Mutating a minibinder against a Bradyrhizobium 3'-5' exonuclease

The target was a 3'-5' exonuclease from Bradyrhizobium, possibly a single domain of it: MSIDAEAHCVAEWFLDRKKAGYEWSQMACLYPEHWIGGRVAQILSGHGAPIDIAKDNRNRVSVKRVAVRFLSMHSAKGLEFPCVAIAGLGLLGRHGETVEECVRLTYVGVTRATHEALLTYSSESALVQRLIAWPAPRRRSFTR

The starting minibinder had this sequence: MKVEDINAYNPNDLPIVDDVKIYEDFFVEVEIDGIKYRGFYAYHDGEVRLLLFSKDGKLIILRFKTEEEAKEFLKR

Predicted structure:
């Protein structure tokens, strides 16, 4: 229900991926809004995970951070990670985007994952209603 | 493409996605072998792709050569 509960769910999923044998560098959190990504990063950092928020990465010397990557859904094109979580799907469309634009972003985000994907929401949008909000749980984890 | 060729996600078969076109009336709901899916189809990399999400958290991606093939699959 709450956005904070959603962020904790996402953070716990990443911690579970670490326990399952994935490295931090194999994990990415995608989001449509910076503040939900920031909340997930804050929670995850509090559990000792290294964080890399891809706001302004101008260092092109192939610095490979051992860190969970945090980036907007629009910035994910051309990237690939074993484990991807998309946090805040219910927030898509709030800035006048069409449903088609939201679906395109979701497709791009999900297909960044090579192994596992998690999709979460805490509010119901047209996209969430049509794709993943079955009558029960608000969290969806997909094995790709 | 037949129903029997419905695959669970294969991570090595999905390229990095750069260009995606969404068809008009793209949302679908379908039942396959007793399992309900919701999803959408889009044109990507010379193929029609159908992304299907099940209630139990499975993701299936189907590939068709043409839109007509995908529509015939959905009519069953």
């Amino acid at each position: 229900m709450s956005i904070d509960a959603e962020a904790h769910c996402v953070a716990e999923w990443f911690l579970d991926r670490k326990k399952a044998g994935y490295e931090w560098s194999q994990m990415a959190c995608l989001y449509p809004e910076h503040w939900i990504g920031g909340r997930v990063a804050q929670i995850l950092s509090g559990h000792g995970a290294p964080i890399d928020i891809a706001k302004d990465n101008r260092n092109r010397v192939s610095v490979k951070r051992v860190a969970v990557r945090f980036l907007s859904m629009h910035s994910a094109k051309g990237l690939e990670f074993p484990c991807v979580a998309i946090a805040g799907l219910g927030l898509l469309g709030r800035h006048g985007e069409t449903v088609e634009e939201c679906v395109r972003l979701t497709y791009v985000g999900v297909t960044r994952a090579t192994h596992e994907a998690l999709l979460t929401y805490s509010s119901e949008s047209a996209l969430v209603q049509r794709l993943i909000a079955w009558p029960a749980p608000r969290r969806r984890s997909f094995t790709r | 493409m037949k129903v029997e060729d419905i695959n669970a996600y294969n991570p090595n078969d999905l390229p990095i996605v750069d260009d995606v076109k969404i068809y008009e009336d793209f949302f679908v709901e379908v039942e396959i072998d007793g399992i309900k899916y919701r999803g959408f189809y889009a044109y990507h990399d010379g193929e029609v792709r159908l992304l299907l999400f099940s209630k139990d958290g499975k993701l299936i991606i189907l590939r068709f050569k043409t839109e007509e093939e995908a529509k015939e699959f959905l009519k069953r």

Every structure and binding outcome described here was computed rather than measured.

When L51→E was introduced into the binder, the predicted complex was weaker. L51, on a binder strand, had rested against Y107 in a target helix, and the variant could not be placed on the target with confidence. Glutamate probably suited the spot poorly, since covering a charge with an aromatic ring costs it favorable contact with water. The starting design remained the parent.

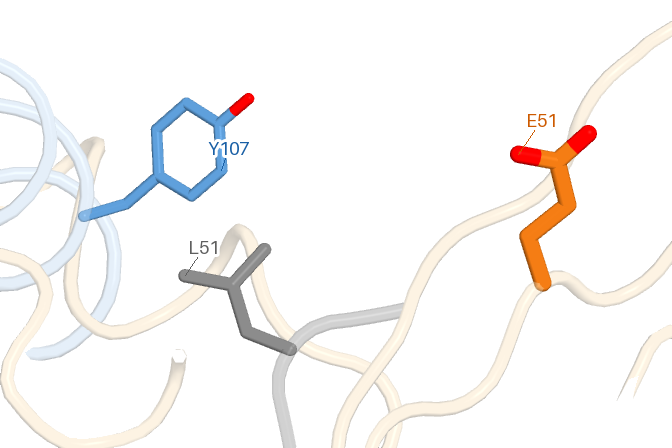
L51→E near target Y107, with the old side chain in gray, the new one in orange and target residues in blue. These views use one predicted model apiece and draw its polar contacts as dashes; the text goes by what most predictions agree on, which may be fewer bonds.

For predicted binding, F53→M was harmful. F53, on the same strand, had fitted against the target's L119, L131 and I132, and with methionine no reliable pose emerged. Both side chains are hydrophobic, so the patch may have needed the breadth and rigidity of a ring. The mutation was dropped.

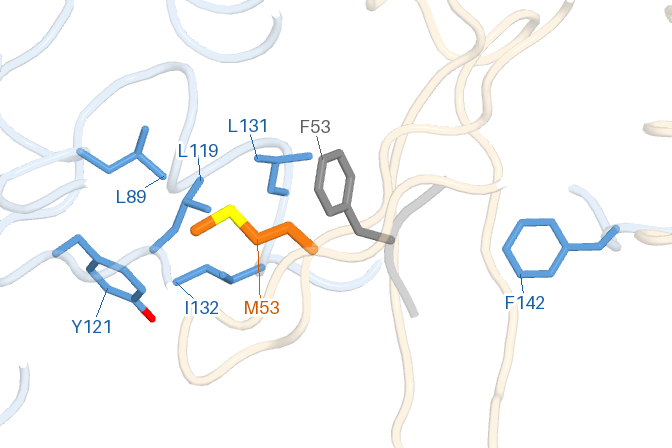
F53→M near target L119, L131 and I132.

The next variant combined L14→M, F27→R and Y37→H. Modelled binding was diminished, and the parent was kept. L14 and Y37 had only grazed target E80 and W134, whereas F27 had lain against V99, V103, L127, R130 and L131. Placing arginine in that largely hydrophobic patch, beside another arginine, was the likeliest reason the pose became uncertain, although the mutations were not separated.

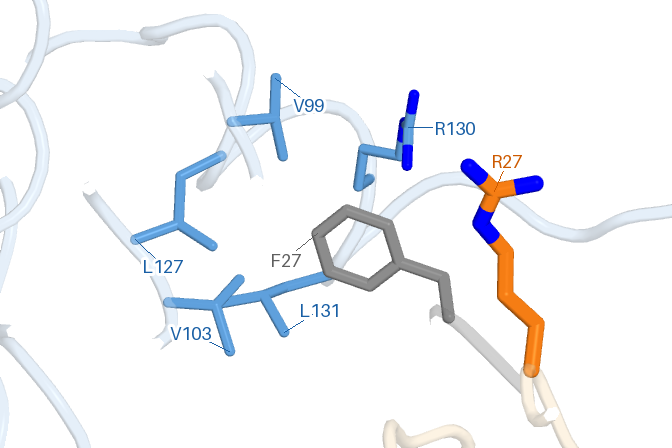
F27→R among target V99, V103, L127, R130 and L131.

When R38→K was put into the binder, predicted affinity fell. The strand residue R38 had hydrogen-bonded to the backbone of target Q129 while lying against R130, L131 and W134. Lysine kept the charge but yielded no dependable complex, suggesting that arginine's reach and flat, hydrogen-bonding tip mattered. R38 stayed.

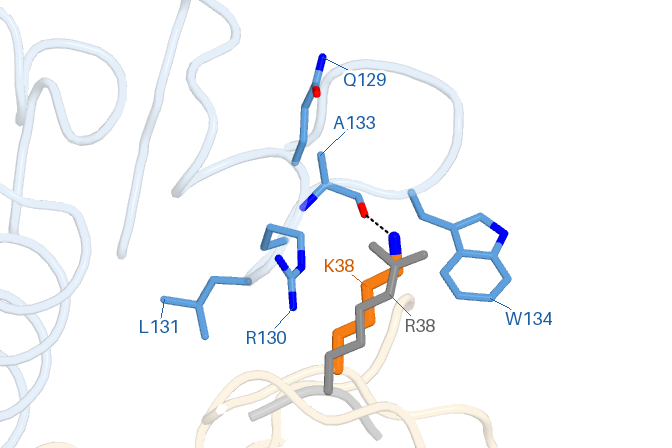
R38→K near target Q129, R130, L131 and W134.

After Y9→L, I22→W and S54→D, computed binding deteriorated. Y9 had brushed target A113 and T114, and S54 had brushed W134. I22 had made firmer contact, against the helical residues E100 and R104. Tryptophan may have been too bulky there, but with three mutations and no trustworthy pose the cause remained open. None was retained.

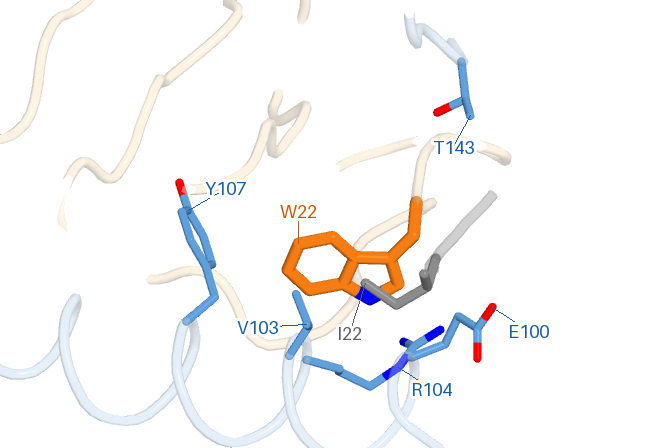
I22→W near target E100, V103, R104 and Y107.

With R38→T, the modelled complex was weaker than the parent's, and its arrangement was uncertain. Threonine can donate a hydrogen bond, but it was probably too short to reach the target's Q129 backbone or cover W134. As with lysine, the result pointed to arginine's particular shape, and the parent was unchanged.

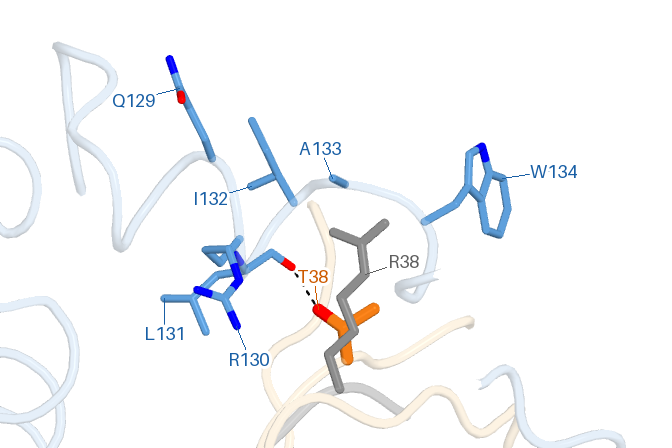
R38→T near target Q129, R130, L131 and W134.

For predicted binding, V17→I was of little consequence. V17, in a binder loop, had touched target Y107 and V108 and made a backbone hydrogen bond to R112. The pose shifted, leaving isoleucine only skimming K77 and R104. Losing those contacts at little apparent cost suggested that this loop was not an essential anchor. The parent stood.

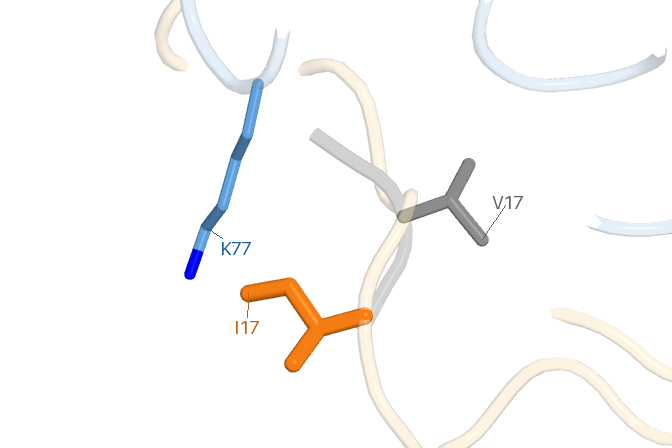
V17→I near target K77, with the old binder laid onto the new pose.

V17→L, F26→I and K55→F were examined together. They diminished predicted binding and were discarded. Besides altering the loop at V17, they removed the F26 ring from target V99, E100 and V103, and replaced the lysine lying against W134. All the new residues were hydrophobic, yet no convincing pose formed. Shape may have mattered, though no single mutation could be blamed.

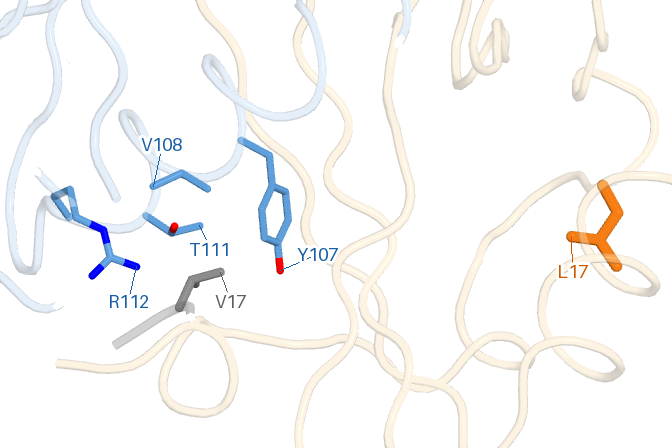
V17→L near target Y107, V108, T111 and R112.

With F40→L in the binder, expected affinity fell. F40 had projected from a strand onto target V103, Y107 and L131, spanning two helices. The smaller leucine probably filled that space less completely and offered no ring to meet Y107. Its complex could not be modelled reliably, so F40 was kept.

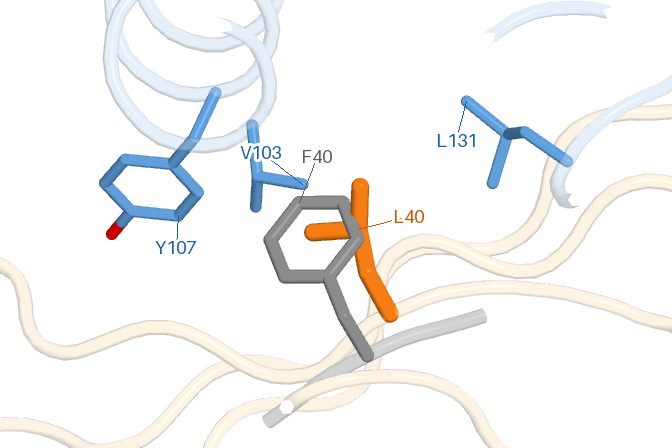
F40→L near target V103, Y107 and L131.

After I16→P, predicted binding improved greatly. I16 had touched target G78 and E80 from a binder loop, but proline made no lasting contact, and the pose shifted. Binder M1 now formed a backbone-to-backbone hydrogen bond with L119, in a target strand, and nestled against L119 and I132. Meanwhile, binder V20 lost its hydrogen bond to R104 and its contact with Y107, and I22 left E100. Proline restricts the backbone, so it may have acted indirectly, reshaping the loop in a way that let the N-terminus pair with the target strand. This variant became the parent.

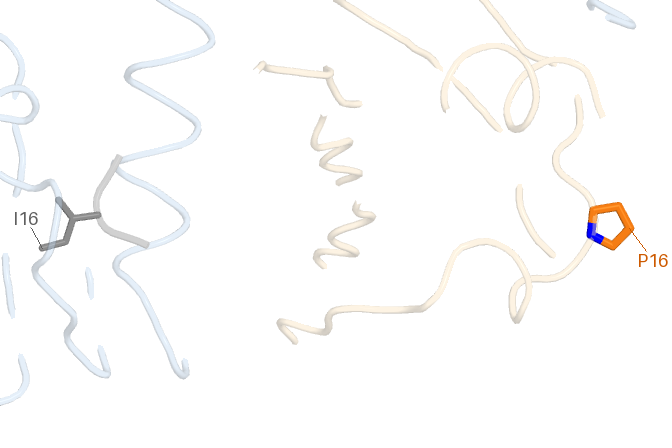
I16→P with the old binder laid onto the new pose, and no target residue near enough to be drawn.

When F26→N, L51→V and L59→P were introduced, the predicted complex was much weaker, with no credible pose. In the new parent, F26 lay against target E100, L51 met Y107, and L59 just reached V110. Asparagine and valine offered less nonpolar surface, while proline, lacking a backbone NH, could have disrupted its strand. Any of these might have contributed, and all were dropped.

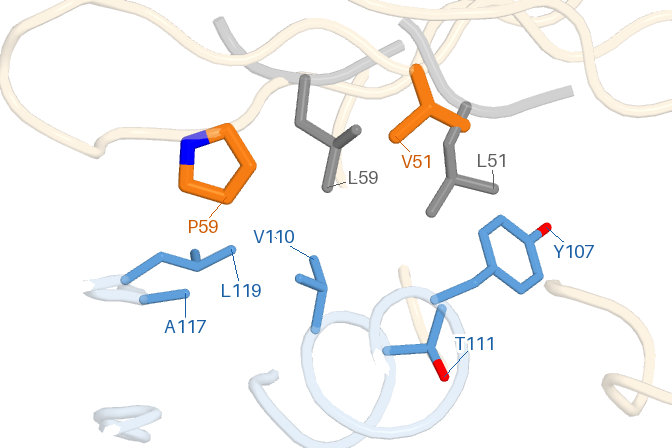
L51→V and L59→P near target Y107, V110, T111, A117 and L119.

For modelled binding, the combination of F40→W, L51→Y and K55→Y was very harmful. F40 had been seated among target V103, T106, Y107 and L131, with L51 also on Y107 and K55 on W134. Enlarging two neighbors on the same tyrosine may have crowded the interface, although the uncertain pose could not confirm this. Together with the earlier loss from leucine, it hinted that phenylalanine was about the size position 40 needed. The parent was retained.

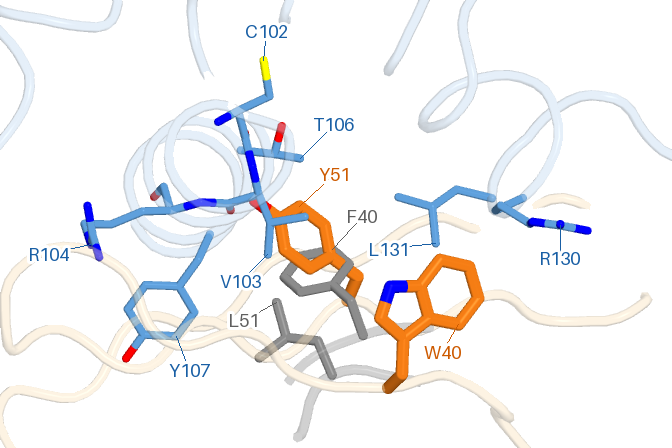
F40→W and L51→Y near target V103, T106, Y107 and L131.

R38→Y was examined alone. It sharply diminished predicted binding and left no dependable pose. In this parent, R38 still bonded to the target's Q129 backbone and lay against W134. Tyrosine offered a flat surface but lacked the charge and flexible reach. Since lysine and threonine had also fared worse, arginine's combination of properties seemed to matter, and it stayed.

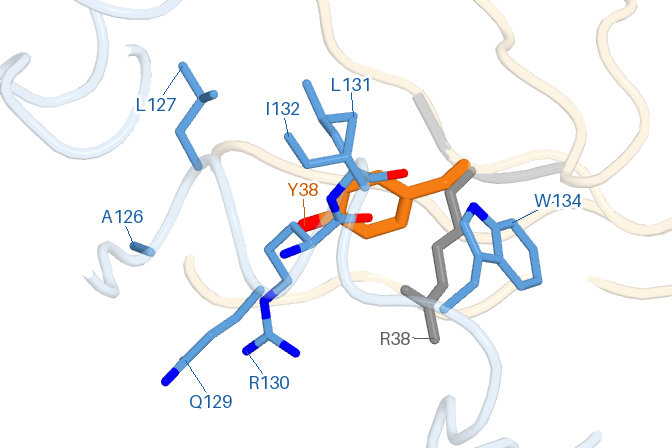
R38→Y near target Q129, R130, L131 and W134.

When D5→Q, A8→H and D13→E were put into the binder, predicted affinity rose substantially. None of the original residues had held a steady contact with the target, and afterward only Q5 grazed H115. Elsewhere, binder A42 gained contact with target V103, and L51 with V110. Binder E4 no longer sat close to the like-charged E116, though M1 lost its packing on L119 and E24 its salt bridge to R130. Less repulsion and closer hydrophobic packing may have helped, but the contacts did not reveal which mutation was responsible. All three were carried into the new parent.

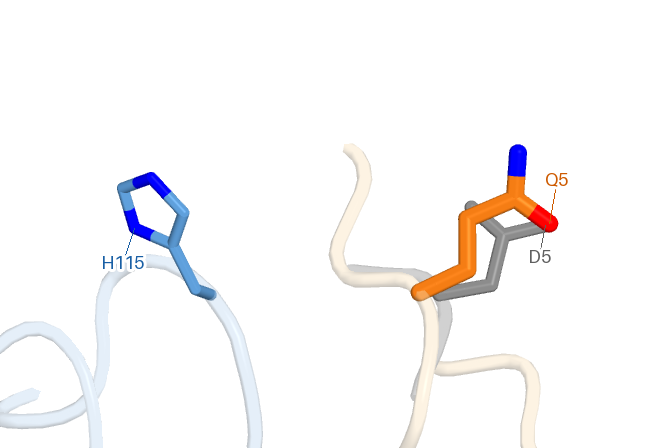
D5→Q near target H115.

After E4→F, P16→E and E29→D, computed binding deteriorated severely. E4 had only brushed target H115 and E116. In a shifted pose, F4 made a backbone hydrogen bond with L119 and touched I132, taking over both contacts from M1, while binder V3 lost its backbone bond to A117. Binder I6 gained contacts with E116 and A117, and R38 bonded to the R130 backbone. Positions 16 and 29 had no steady target contact before or after. The strand pairing appeared to have slipped out of register, perhaps because of the new ring, the lost proline or both. The parent was kept.

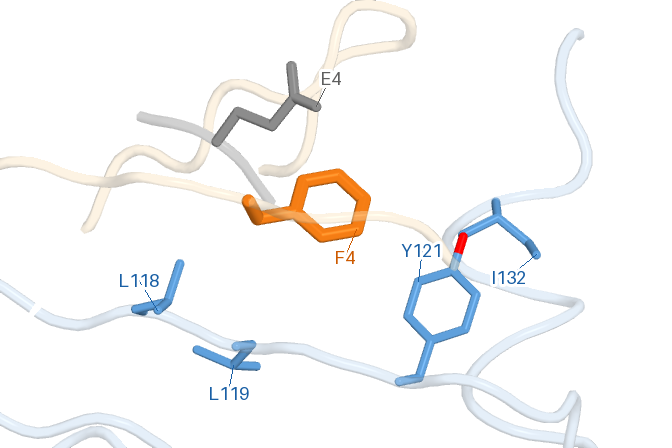
E4→F near target L118, L119, Y121 and I132, with the old binder laid onto the new pose.

With F26→R, A42→D and H44→E, the modelled complex was far weaker. F26 had covered target V99, E100 and V103, A42 had sat on V103, and H44 on Y107. Now R26 formed a salt bridge with E100, and E44 formed them with K77 and R104, while D42 scarcely reached V103 and R104. Binder F27 also lost V103, and R49 lost its hydrogen bond to Y107. The new charge pairs apparently could not repay the lost packing around V103 and Y107, and the mutations were not adopted.

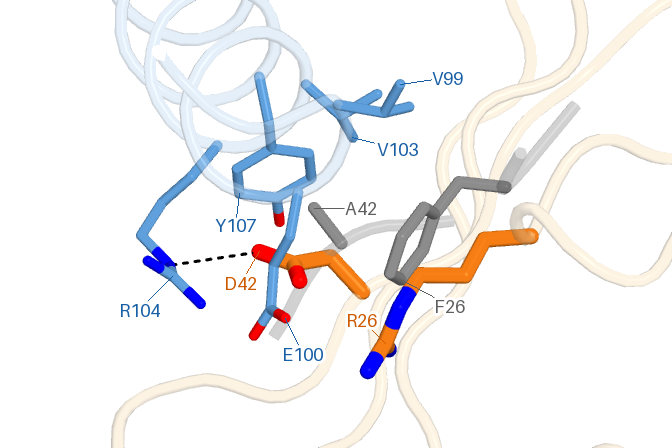
F26→R and A42→D near target V99, E100, V103, R104 and Y107.

The best design therefore carried D5→Q, A8→H, D13→E and I16→P. It had a confidently modelled interface and was predicted to bind far better than the starting design.

Its sequence was: MKVEQINHYNPNELPPVDDVKIYEDFFVEVEIDGIKYRGFYAYHDGEVRLLLFSKDGKLIILRFKTEEEAKEFLKR

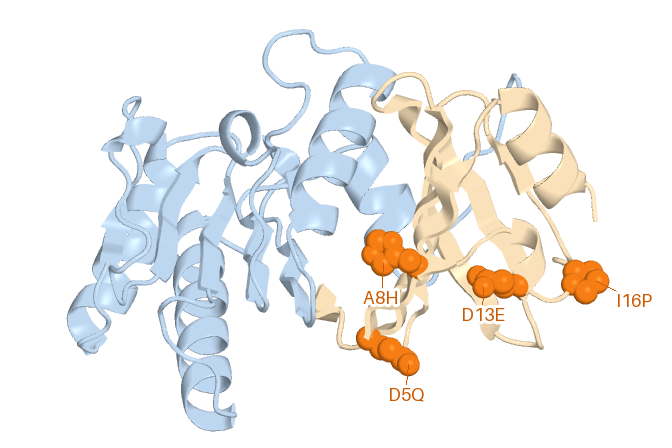
The whole final complex, with the target pale blue, the binder pale orange and side chains that differ from the start as orange spheres.

The predictions favored a binder that covered the target's helical surface at V99, V103, Y107, V110, L127 and L131 with well-fitted hydrophobic side chains. Phenylalanines at binder positions 26, 27, 40 and 53, leucine at 51 and a small alanine at 42 supplied that cover. Single mutations supported F40, L51 and F53, while the evidence for the others came from combinations. Position 38 favored arginine, which in the final model bonded to the target's A133 backbone and lay against W134 and P135, with binder K36 and K55 also meeting W134.

The models also favored backbone pairing of binder M1 and V3 with target L119 and A117, along with proline at 16 and the Q5, H8 and E13 set, although those four residues made little or no contact. Binder D45 paired with target K77, and R49 hydrogen-bonded to Y107. The predictions argued against putting charges on the hydrophobic patch even to gain salt bridges, resizing its well-fitted side chains, replacing R38, or shifting the N-terminal strand out of register.